Biochemist: Our target is a DUF6301 family protein from Buchananella hordeovulneris: MSDFRALSPERALEIIQAWINVSWPLSSAQAESIATDLGWVADKKTPGVYISEMADGNDGDCIVSSENNFIYWVNFPLSTLAEEEERRLSRPTIISLVSRIEESLIAQYGEPERLEDSGGFKTDEWILRSGASFYIGYDELVVDVSVSSPTLTELMNDPTSDPNPDEEL

The starting binder is a nanobody: EVQLVESGGGLVQPGRSLTLSCAASGFTSSIYNMGWYRQAPGKQRELVAAIIRKVGFYADSVKGRFTISRDNAKNSIYLQMNSLRPEDTALYYCAAKSPRDAGTLYWGQGTQVTVSS

Predicted complex (target, then binder):
Amino acid sequence: MSDFRALSPERALEIIQAWINVSWPLSSAQAESIATDLGWVADKKTPGVYISEMADGNDGDCIVSSENNFIYWVNFPLSTLAEEEERRLSRPTIISLVSRIEESLIAQYGEPERLEDSGGFKTDEWILRSGASFYIGYDELVVDVSVSSPTLTELMNDPTSDPNPDEEL
Amino acid sequence: EVQLVESGGGLVQPGRSLTLSCAASGFTSSIYNMGWYRQAPGKQRELVAAIIRKVGFYADSVKGRFTISRDNAKNSIYLQMNSLRPEDTALYYCAAKSPRDAGTLYWGQGTQVTVSS
């Protein structure tokens, strides 16, 4: 019937916590261990890409990006992507999931910065004491998470690192 | 329909330069990450350069020689490749990640770069 799936709040929090409760800098080897312990399967073609339980077939849906063998960015889904005709199912499921996981994250890390783009996609971002950051991105059709290293977080927020940042985005 | 269209590949002599371009279309939301990967015969696909918002990242083998840039008005990225070496010979793919297209990176068809005398 419906092809839309989402993680339980408990599983979603398990994955989020696994990537934000790390020592920085995070090595590629440590990240591979984290991914494996989560049950993600390495994509044989592309290092740093993994297949989670949210994946459709054999295509990797999780990205662990490194420079000089240290991680700067991690991205993973908390749901599959719903089709428009599935919105009546996916919308309440995503709202409930985000509400449940954010209740826990707000209690632990405080209120996020909340942004919404012109298309209605929301991004709720936390900056951690380590200097790393993470955000939950969602709308009525999909939910994912990104984690940025302290170095990436600092560079993205430093106006002197890019005098014309909007022109490069 | 999401599309990534690469161009700019070719055959060049060592020490020369090339510029690769990738135009993105059909995305319904902001694009988190765009970049260039390459694959030489018999090797795994490797990241060459990526741009996240305003920040560029590079593989060690190309750092200082390659520069990634982005033109948001054209929804395009570019890879300036200077001081090309035979080891840079590969099929170069543009890749993009967008939240509303959850799952894997989107991939272009690839553009061949061959560096030989």
């Amino acid at each position: 019937m419906s092809d839309f799936r989402a993680l339980s709040p408990e599983r979603a929090l398990e994955i989020i916590q696994a990537w934000i409760n790390v020592s920085w800098p995070l090595s590629s080897a440590q990240a591979e261990s984290i991914a494996t312990d989560l049950g993600w399967v390495a994509d044989k073609k592309t290092p740093g890409v993994y297949i989670s339980e949210m994946a459709d077939g054999n295509d990797g849906d999780c990205i662990v990006s490194s420079e000089n063998n240290f991680i700067y960015w991690v991205n993973f889904p908390l749901s599959t992507l719903a089709e428009e005709e599935e919105r009546r199912l996916s919308r309440p499921t995503i709202i409930s999931l985000v509400s449940r996981i954010e209740e826990s994250l707000i209690a632990q890390y405080g209120e996020p910065e909340r942004l919404e783009d012109s298309g209605g996609f929301k991004t709720d971002e936390w900056i951690l004491r380590s200097g790393a950051s993470f955000y939950i991105g969602y709308d009525e059709l999909v939910v994912d998470v990104s984690v940025s290293s302290p170095t990436l977080t600092e560079l993205m927020n430093d106006p002197t690192s890019d005098p014309n940042p909007d022109e490069e985005l | 329909e999401v599309q990534l269209v690469e161009s700019g590949g070719g055959l060049v002599q060592p020490g020369r330069s090339l510029t690769l371009s990738c135009a993105a279309s059909g995305f319904t939301s902001s694009i988190y990450n765009m970049g260039w990967y390459r694959q030489a015969p018999g090797k795994q696909r490797e990241l060459v350069a990526a741009i996240i918002r305003k920040v560029g990242f590079y593989a060690d083998s190309v750092k200082g020689r390659f520069t990634i840039s982005r033109d948001n008005a054209k929804n395009s990225i570019y890879l300036q490749m200077n001081s090309l070496r035979p080891e840079d010979t590969a099929l170069y793919y543009c890749a993009a990640k967008s939240p509303r297209d959850a799952g894997t990176l989107y991939w272009g068809q690839g553009t061949q770069v061959t560096v030989s005398s």

How does it sit?

Structural biologist: These structures and outcomes are all computed predictions, with no binding measured. Numbering runs sequentially along each chain, without an antibody scheme. In CDR1, Tyr32 lies against target Trp73 and Tyr135 and hydrogen-bonds to target Asp144. CDR2 covers target Tyr72 and the helical residues Leu152, Leu155 and Met156. In CDR3, Lys97 rests on target Ile63, and Arg100 pairs with target Asp139. The framework meets the target loop around Thr46. Each variant edits the best binder so far, the template.

Biochemist: Does Tyr32Asn/Phe57Leu/Thr104Lys leave binding intact?

Structural biologist: Yes, predicted binding is essentially untouched, so the template stays. Asn32 gives up the bond to target Asp144 and Leu57 keeps only target Tyr72, while Lys104 gains a salt bridge to target Asp59. These changes may offset each other.

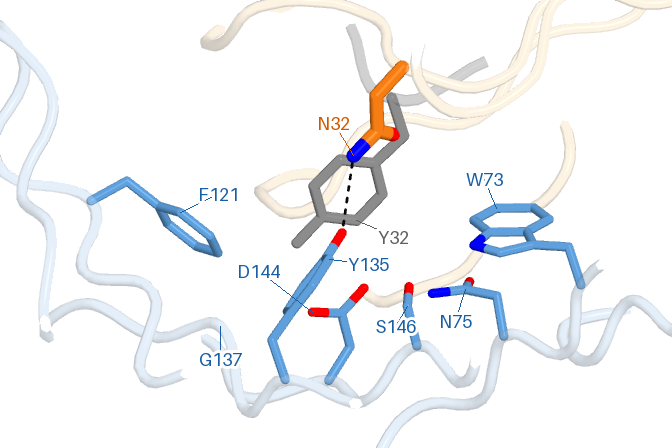
Tyr32Asn near target Trp73, Tyr135 and Asp144, with the old side chain gray, the new one orange and target residues blue. These views use one predicted model apiece and draw its polar contacts as dashes; only those that persist from model to model count as bonds in the text.

Biochemist: Does Tyr32Met/Arg100Trp/Leu105Phe cost us anything?

Structural biologist: Yes, much of the predicted binding is lost. Phe105 adds contact with target Val49, but Met32 only grazes target Tyr135, and neutral Trp100 cannot form a salt bridge with target Asp139. The extra packing probably cannot replace the polar bonds.

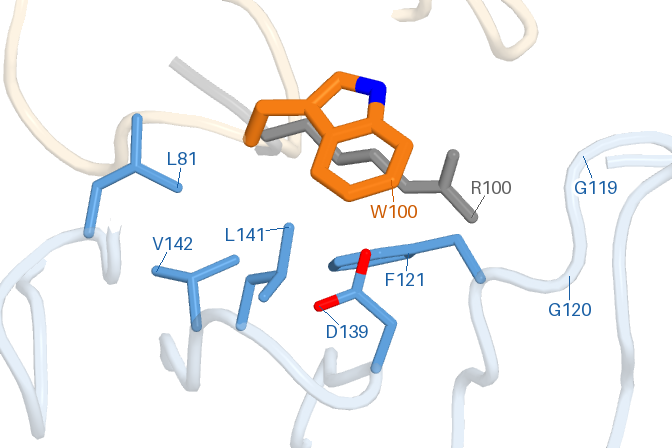
Arg100Trp near target Phe121 and Asp139.

Biochemist: Does Ser29Arg/Ile52Tyr/Lys54Ile disrupt association?

Structural biologist: Yes, modelled association is badly disrupted. Arg29 reaches target Asp117 and Tyr52 bonds to target Tyr135, but Ile54 lacks the amine that bonded to the target backbone at Met156 and Asp158. The binder also shifts, pulling its Tyr32 off target Trp73 and Asp144.

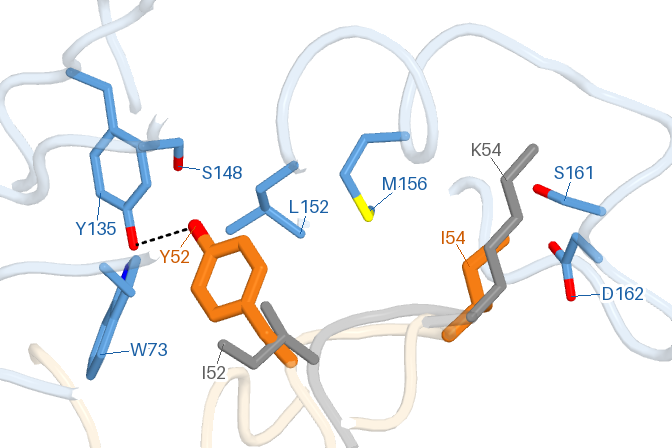
Lys54Ile and Ile52Tyr near target Trp73, Tyr135 and Met156.

Biochemist: Would Tyr32Leu/Arg53Phe/Tyr58Arg be a gain or a loss?

Structural biologist: A predicted loss. Phe53 adds packing against target Tyr135, but Leu32 finds no lasting contact, and position 58 trades its backbone bond to target Glu67 for contact with target Asn164.

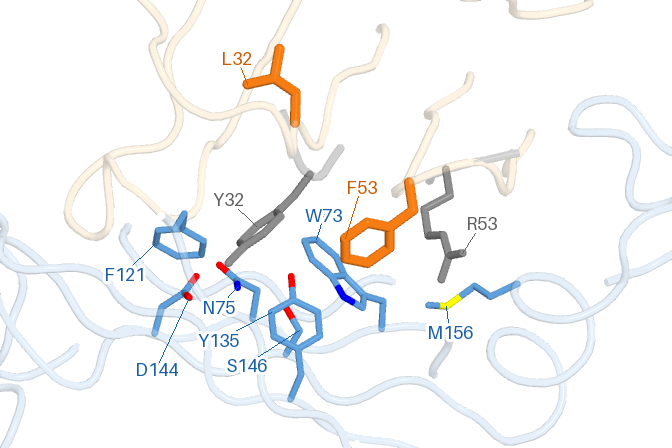
Tyr32Leu and Arg53Phe near target Trp73, Tyr135 and Met156.

Biochemist: What's the likely effect of Tyr32Asn/Arg53Glu/Thr104Lys?

Structural biologist: No real change is predicted. Asn32 and Lys104 only brush the target. Glu53 lies against target Met156 as arginine did, suggesting that this contact needs no positive charge.

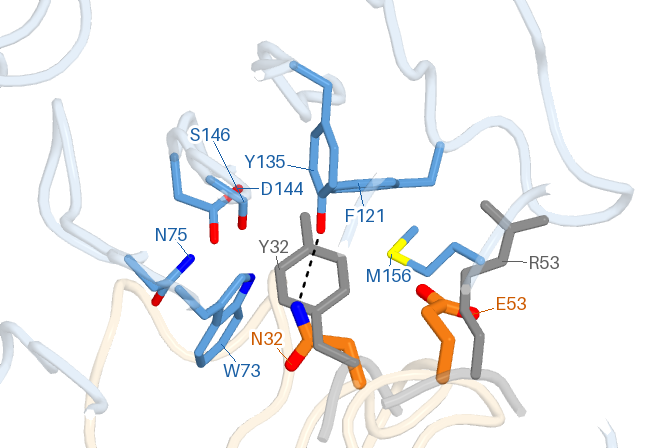
Tyr32Asn and Arg53Glu near target Trp73, Tyr135 and Met156.

Biochemist: Does Arg53Val/Arg100Glu/Thr104Tyr compromise recognition?

Structural biologist: Yes, predicted recognition is severely compromised. The binder has no reliable placement, so contacts cannot explain it. Repulsion between Glu100 and target Asp139 is one possibility.

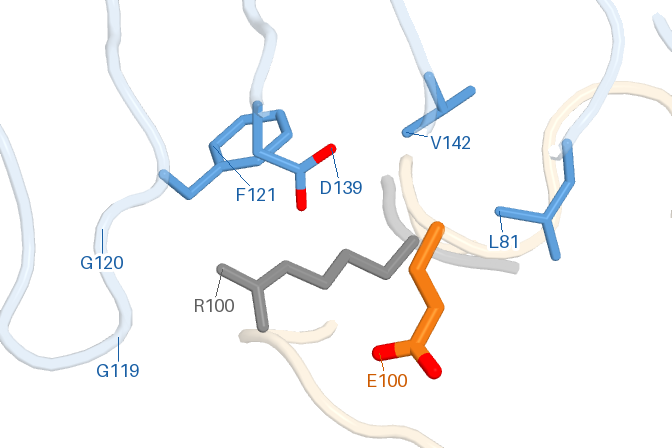
Arg100Glu near target Phe121 and Asp139.

Biochemist: Does Tyr32Asn/Lys97Glu/Gly103Ala leave binding intact?

Structural biologist: No, it greatly impairs predicted binding. Ala103 reaches target Phe76, but Glu97 puts negative charge beside target Asp144, and framework contacts with target Lys44 and Thr46 are lost. Asn32 is tolerated in earlier variants, so I suspect the charge reversal.

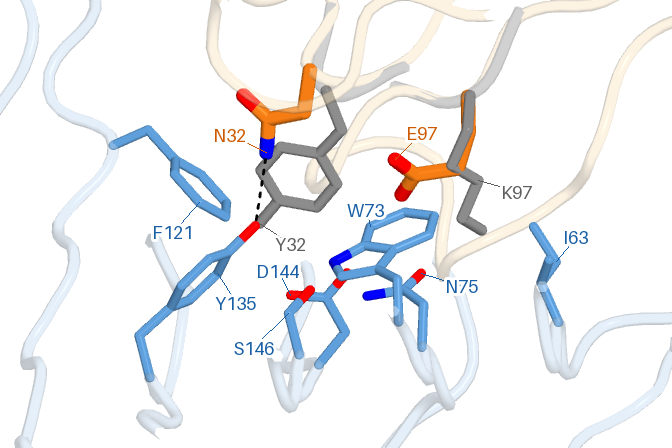
Tyr32Asn and Lys97Glu near target Ile63, Tyr135 and Asp144.

Biochemist: Does Tyr32Asn/Arg53Glu/Pro99Tyr cost us anything?

Structural biologist: No cost; predicted binding holds, and the template stays. Glu53 keeps target Met156, while Tyr99 keeps target Phe121 and adds target Tyr135, perhaps making up for the ring removed at binder position 32.

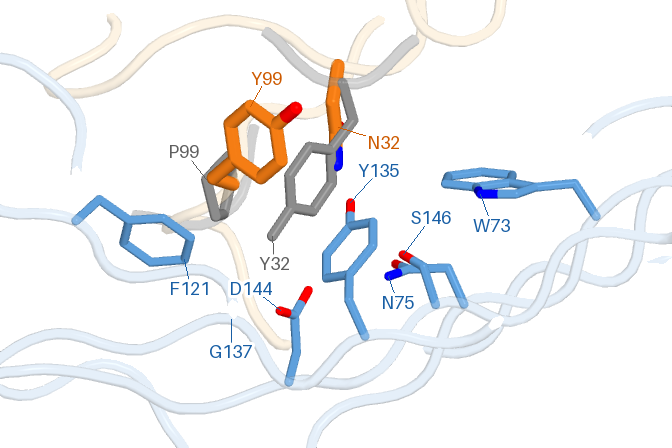
Tyr32Asn and Pro99Tyr near target Trp73, Phe121 and Tyr135.

Biochemist: Does Arg53Met/Arg100Ser/Ala102Phe disrupt association?

Structural biologist: Yes, strongly, in the prediction. Short, neutral Ser100 loses both the bridge to target Asp139 and the packing against target Phe121. Met53 makes only glancing contact, and Phe102 finds no stable partner.

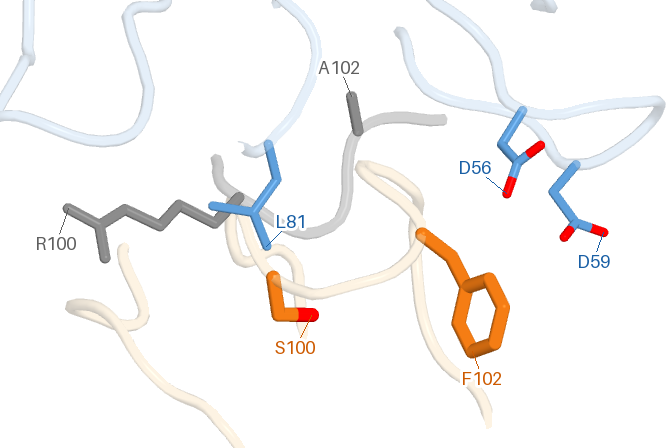
Arg100Ser and Ala102Phe near target Asp56, Asp59 and Leu81, with the old binder laid onto the new pose.

Biochemist: Would Arg100Lys/Gly103Asn/Thr104Lys be a gain or a loss?

Structural biologist: A predicted gain, and this becomes the template. Lys100 preserves the bridge to target Asp139, while Asn103 and Lys104 skim the acidic target stretch from Asp59 to Asp61. Binder Lys97 and Leu105 gain hydrogen bonds to the target backbone at Asp61 and Gly60, respectively. CDR3 seems better seated, though no single edit can take the credit.

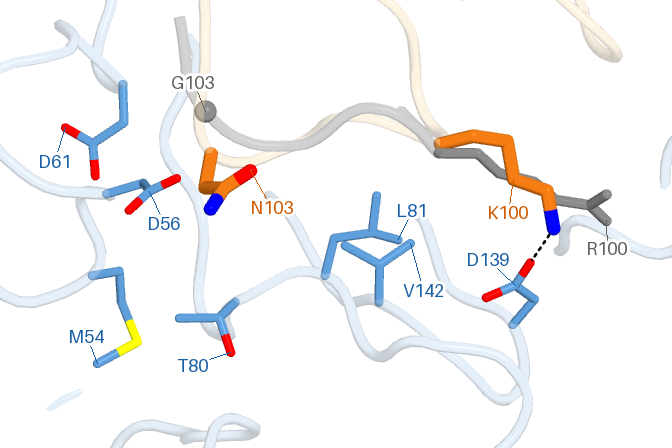
Arg100Lys and Gly103Asn near target Asp61, Leu81 and Asp139.

Biochemist: What's the likely effect of Tyr32Trp/Asp101Ser/Asn103Asp?

Structural biologist: A loss in binding is expected. Trp32 keeps target Tyr135 but loses target Trp73 and Asp144, and Ser101 makes no lasting contact. Asp103 meets target Leu81, though its charge may suit that acidic neighbourhood poorly.

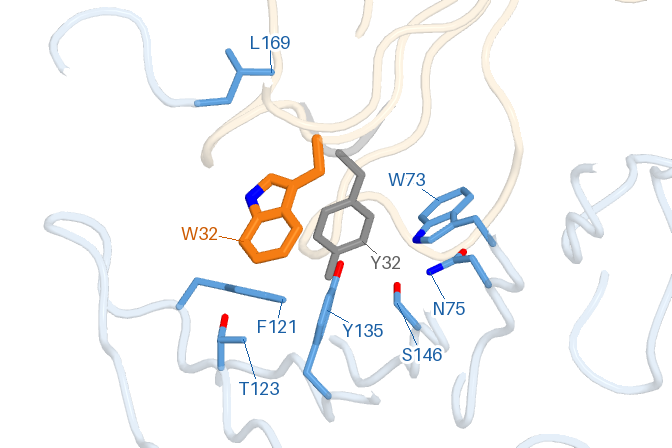
Tyr32Trp near target Trp73 and Tyr135.

Biochemist: Does Val55Phe/Lys97Val/Lys100Tyr compromise recognition?

Structural biologist: Yes, modelled recognition suffers greatly. Val97 cannot make lysine's bonds to target Asp61 and Asn75. Tyr100 trades the bridge to target Asp139 for a hydrogen bond to target Asp117. Bulkier Phe55 leaves target Leu152 and Met156 for the stretch around target Asp162. Any of these could contribute.

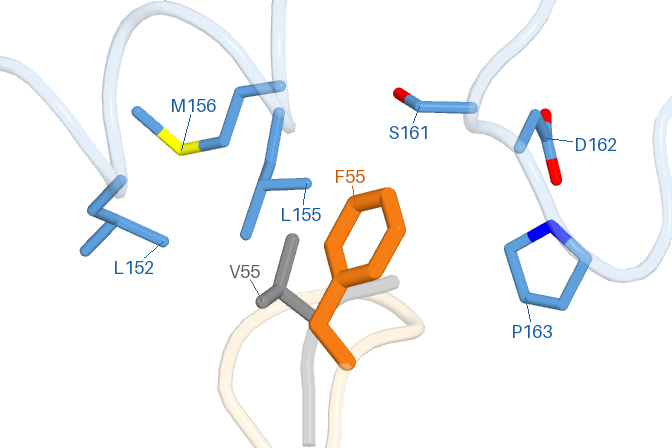
Val55Phe near target Leu152, Leu155, Met156 and Pro163.

Biochemist: Does Lys54Glu/Tyr58Asp/Asp101Glu leave binding intact?

Structural biologist: No, it impairs predicted binding. Glu54 cannot donate lysine's hydrogen bonds to the target backbone, and Asp58 sits near target Glu67, which probably repels it. Glu101 still only grazes target Leu81.

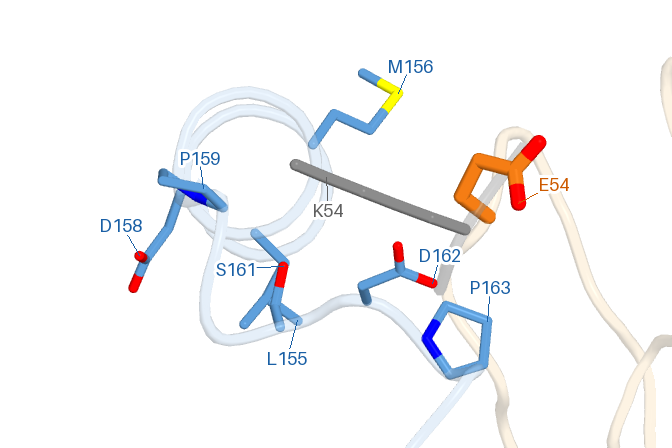
Lys54Glu near target Met156, Asp158 and Asp162.

Biochemist: Does Ser29Asn/Tyr32Asp/Gly56Ile cost us anything?

Structural biologist: Yes, predicted binding drops. Asn29 has no steady partner, while Ile56 reaches target Pro163. Asp32 bonds to target Tyr135 but gives up the ring's packing and the bond to target Asp144, plausibly a poor trade beside an acidic residue.

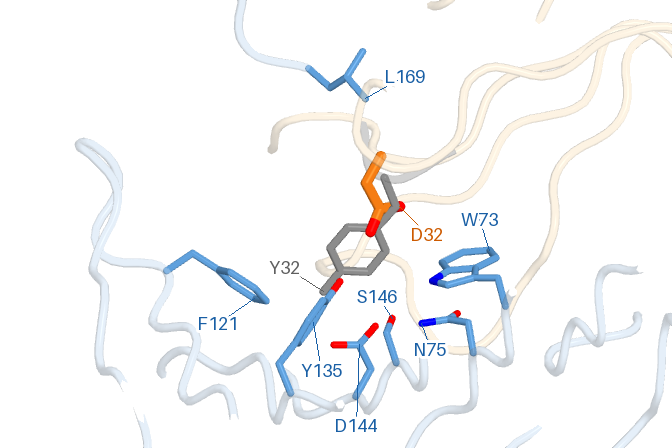
Tyr32Asp near target Trp73, Tyr135 and Asp144.

Biochemist: Does Pro99Arg/Lys100Arg/Lys104Thr disrupt association?

Structural biologist: Yes, computed association falls sharply. Arg99 bonds to target Tyr135, and Arg100 still pairs with target Asp139 but approaches the like-charged target Arg87. Thr104 loses touch with the target, and binder Leu105 loses its backbone bond to target Gly60. Keeping the salt bridge is apparently not enough.

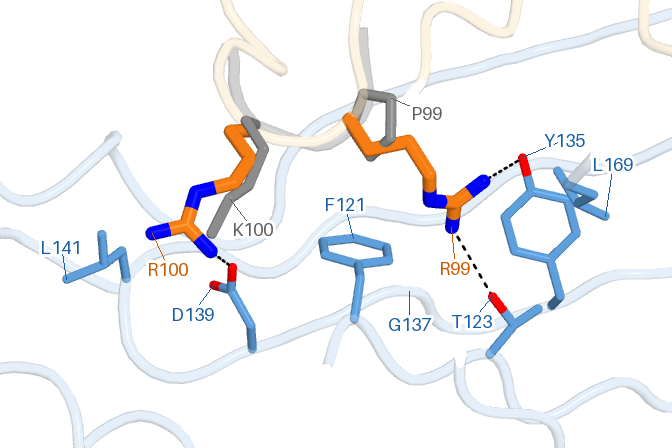
Lys100Arg and Pro99Arg near target Phe121, Tyr135 and Asp139.

Biochemist: Would Asn33Leu/Gly56Pro/Phe57Asn be a gain or a loss?

Structural biologist: A predicted gain, so all three edits join the template. Leu33 keeps target Trp73 and adds target Ile63, a sensible hydrophobic match. Pro56 makes little contact but may stiffen CDR2. Asn57 retains only target Tyr72, while binder Arg53 gains a bond to target Tyr135. The edits' contributions cannot be separated.

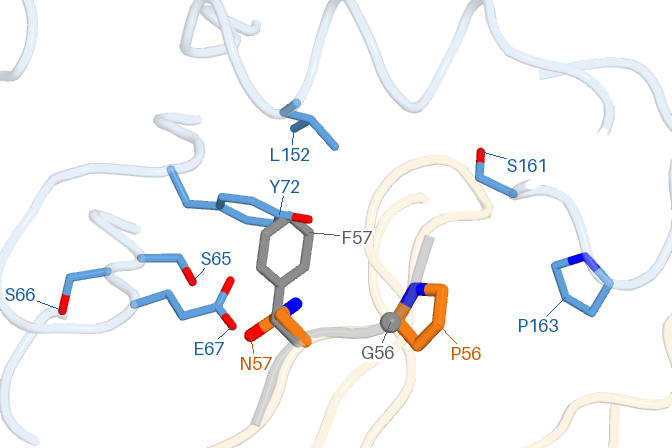
Phe57Asn and Gly56Pro near target Glu67, Tyr72 and Leu152.

Biochemist: What's the likely effect of Tyr32Asn/Arg53Glu/Asp101Gln?

Structural biologist: A gain in binding is expected, making this the template. Glu53 hydrogen-bonds to target Trp73, Tyr135 and Ser146, and Asn32 also bonds to target Tyr135. Gln101 just brushes target Leu81. Earlier variants containing Asn32 and Glu53 show neither this network nor a gain, so the benefit probably depends on the surrounding edits.

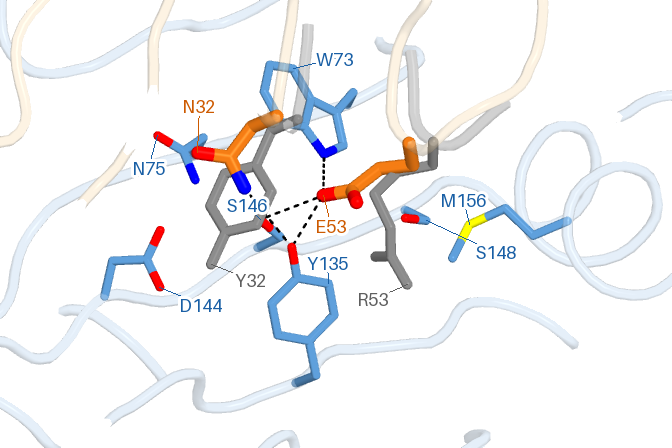
Tyr32Asn and Arg53Glu near target Trp73, Tyr135 and Ser146.

Biochemist: Does Ser30Asp/Lys97Leu/Leu105Tyr compromise recognition?

Structural biologist: Yes, predicted recognition is heavily compromised. Leu97 forfeits the bonds to target Asp61 and Asn75, and Asp30 brings a like charge near target Asp117. Tyr105 keeps the backbone bond to target Gly60, so the other two edits seem likelier causes.

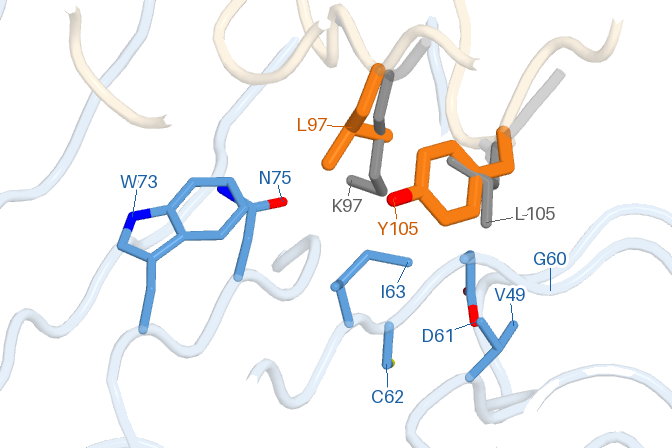
Lys97Leu and Leu105Tyr near target Gly60, Asp61, Ile63 and Asn75.

Biochemist: Which design comes out best?

Structural biologist: The current template, carrying Tyr32Asn/Asn33Leu/Arg53Glu/Gly56Pro/Phe57Asn/Arg100Lys/Asp101Gln/Gly103Asn/Thr104Lys. It has a confidently modelled interface and is predicted to bind far better than the start: EVQLVESGGGLVQPGRSLTLSCAASGFTSSINLMGWYRQAPGKQRELVAAIIEKVPNYADSVKGRFTISRDNAKNSIYLQMNSLRPEDTALYYCAAKSPKQANKLYWGQGTQVTVSS

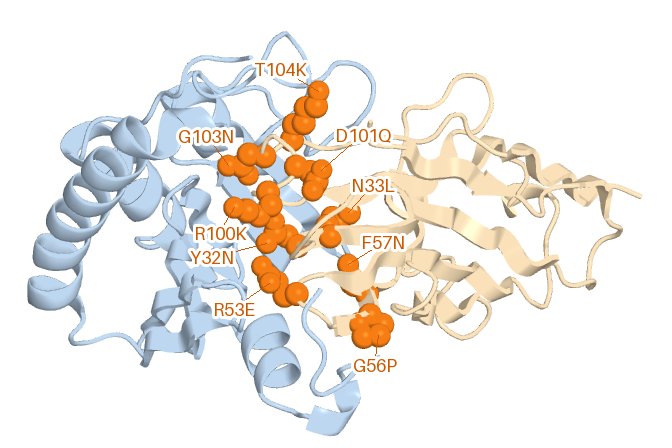
The whole final complex, with the target pale blue, the binder pale orange and side chains that differ from the start as orange spheres.

Biochemist: So what does this target want from a binder?

Structural biologist: With edits always grouped, individual preferences are inferences. The predictions favor a CDR3 that answers the target's acids: Lys97 bonding to target Asn75 and the backbone of target Asp61, Lys100 pairing with target Asp139, and Lys104 with target Asp59. Asn103 and Leu105 secure the loop to the target backbone at Ser79 and Gly60.

They also favor modest hydrophobic side chains, with Leu33 on target Ile63 and Trp73, Ile52 on target Tyr72 and Trp73, and Val55 on the target helix around Leu155. In that setting, Asn32 and Glu53 can hydrogen-bond to the polar groups on the target's aromatic rings.

They disfavor removing the positive charge at binder positions 54, 97 or 100, placing acids beside target Glu67, Asp117 or Asp144, and trading hydrogen bonds or salt bridges for hydrophobic bulk.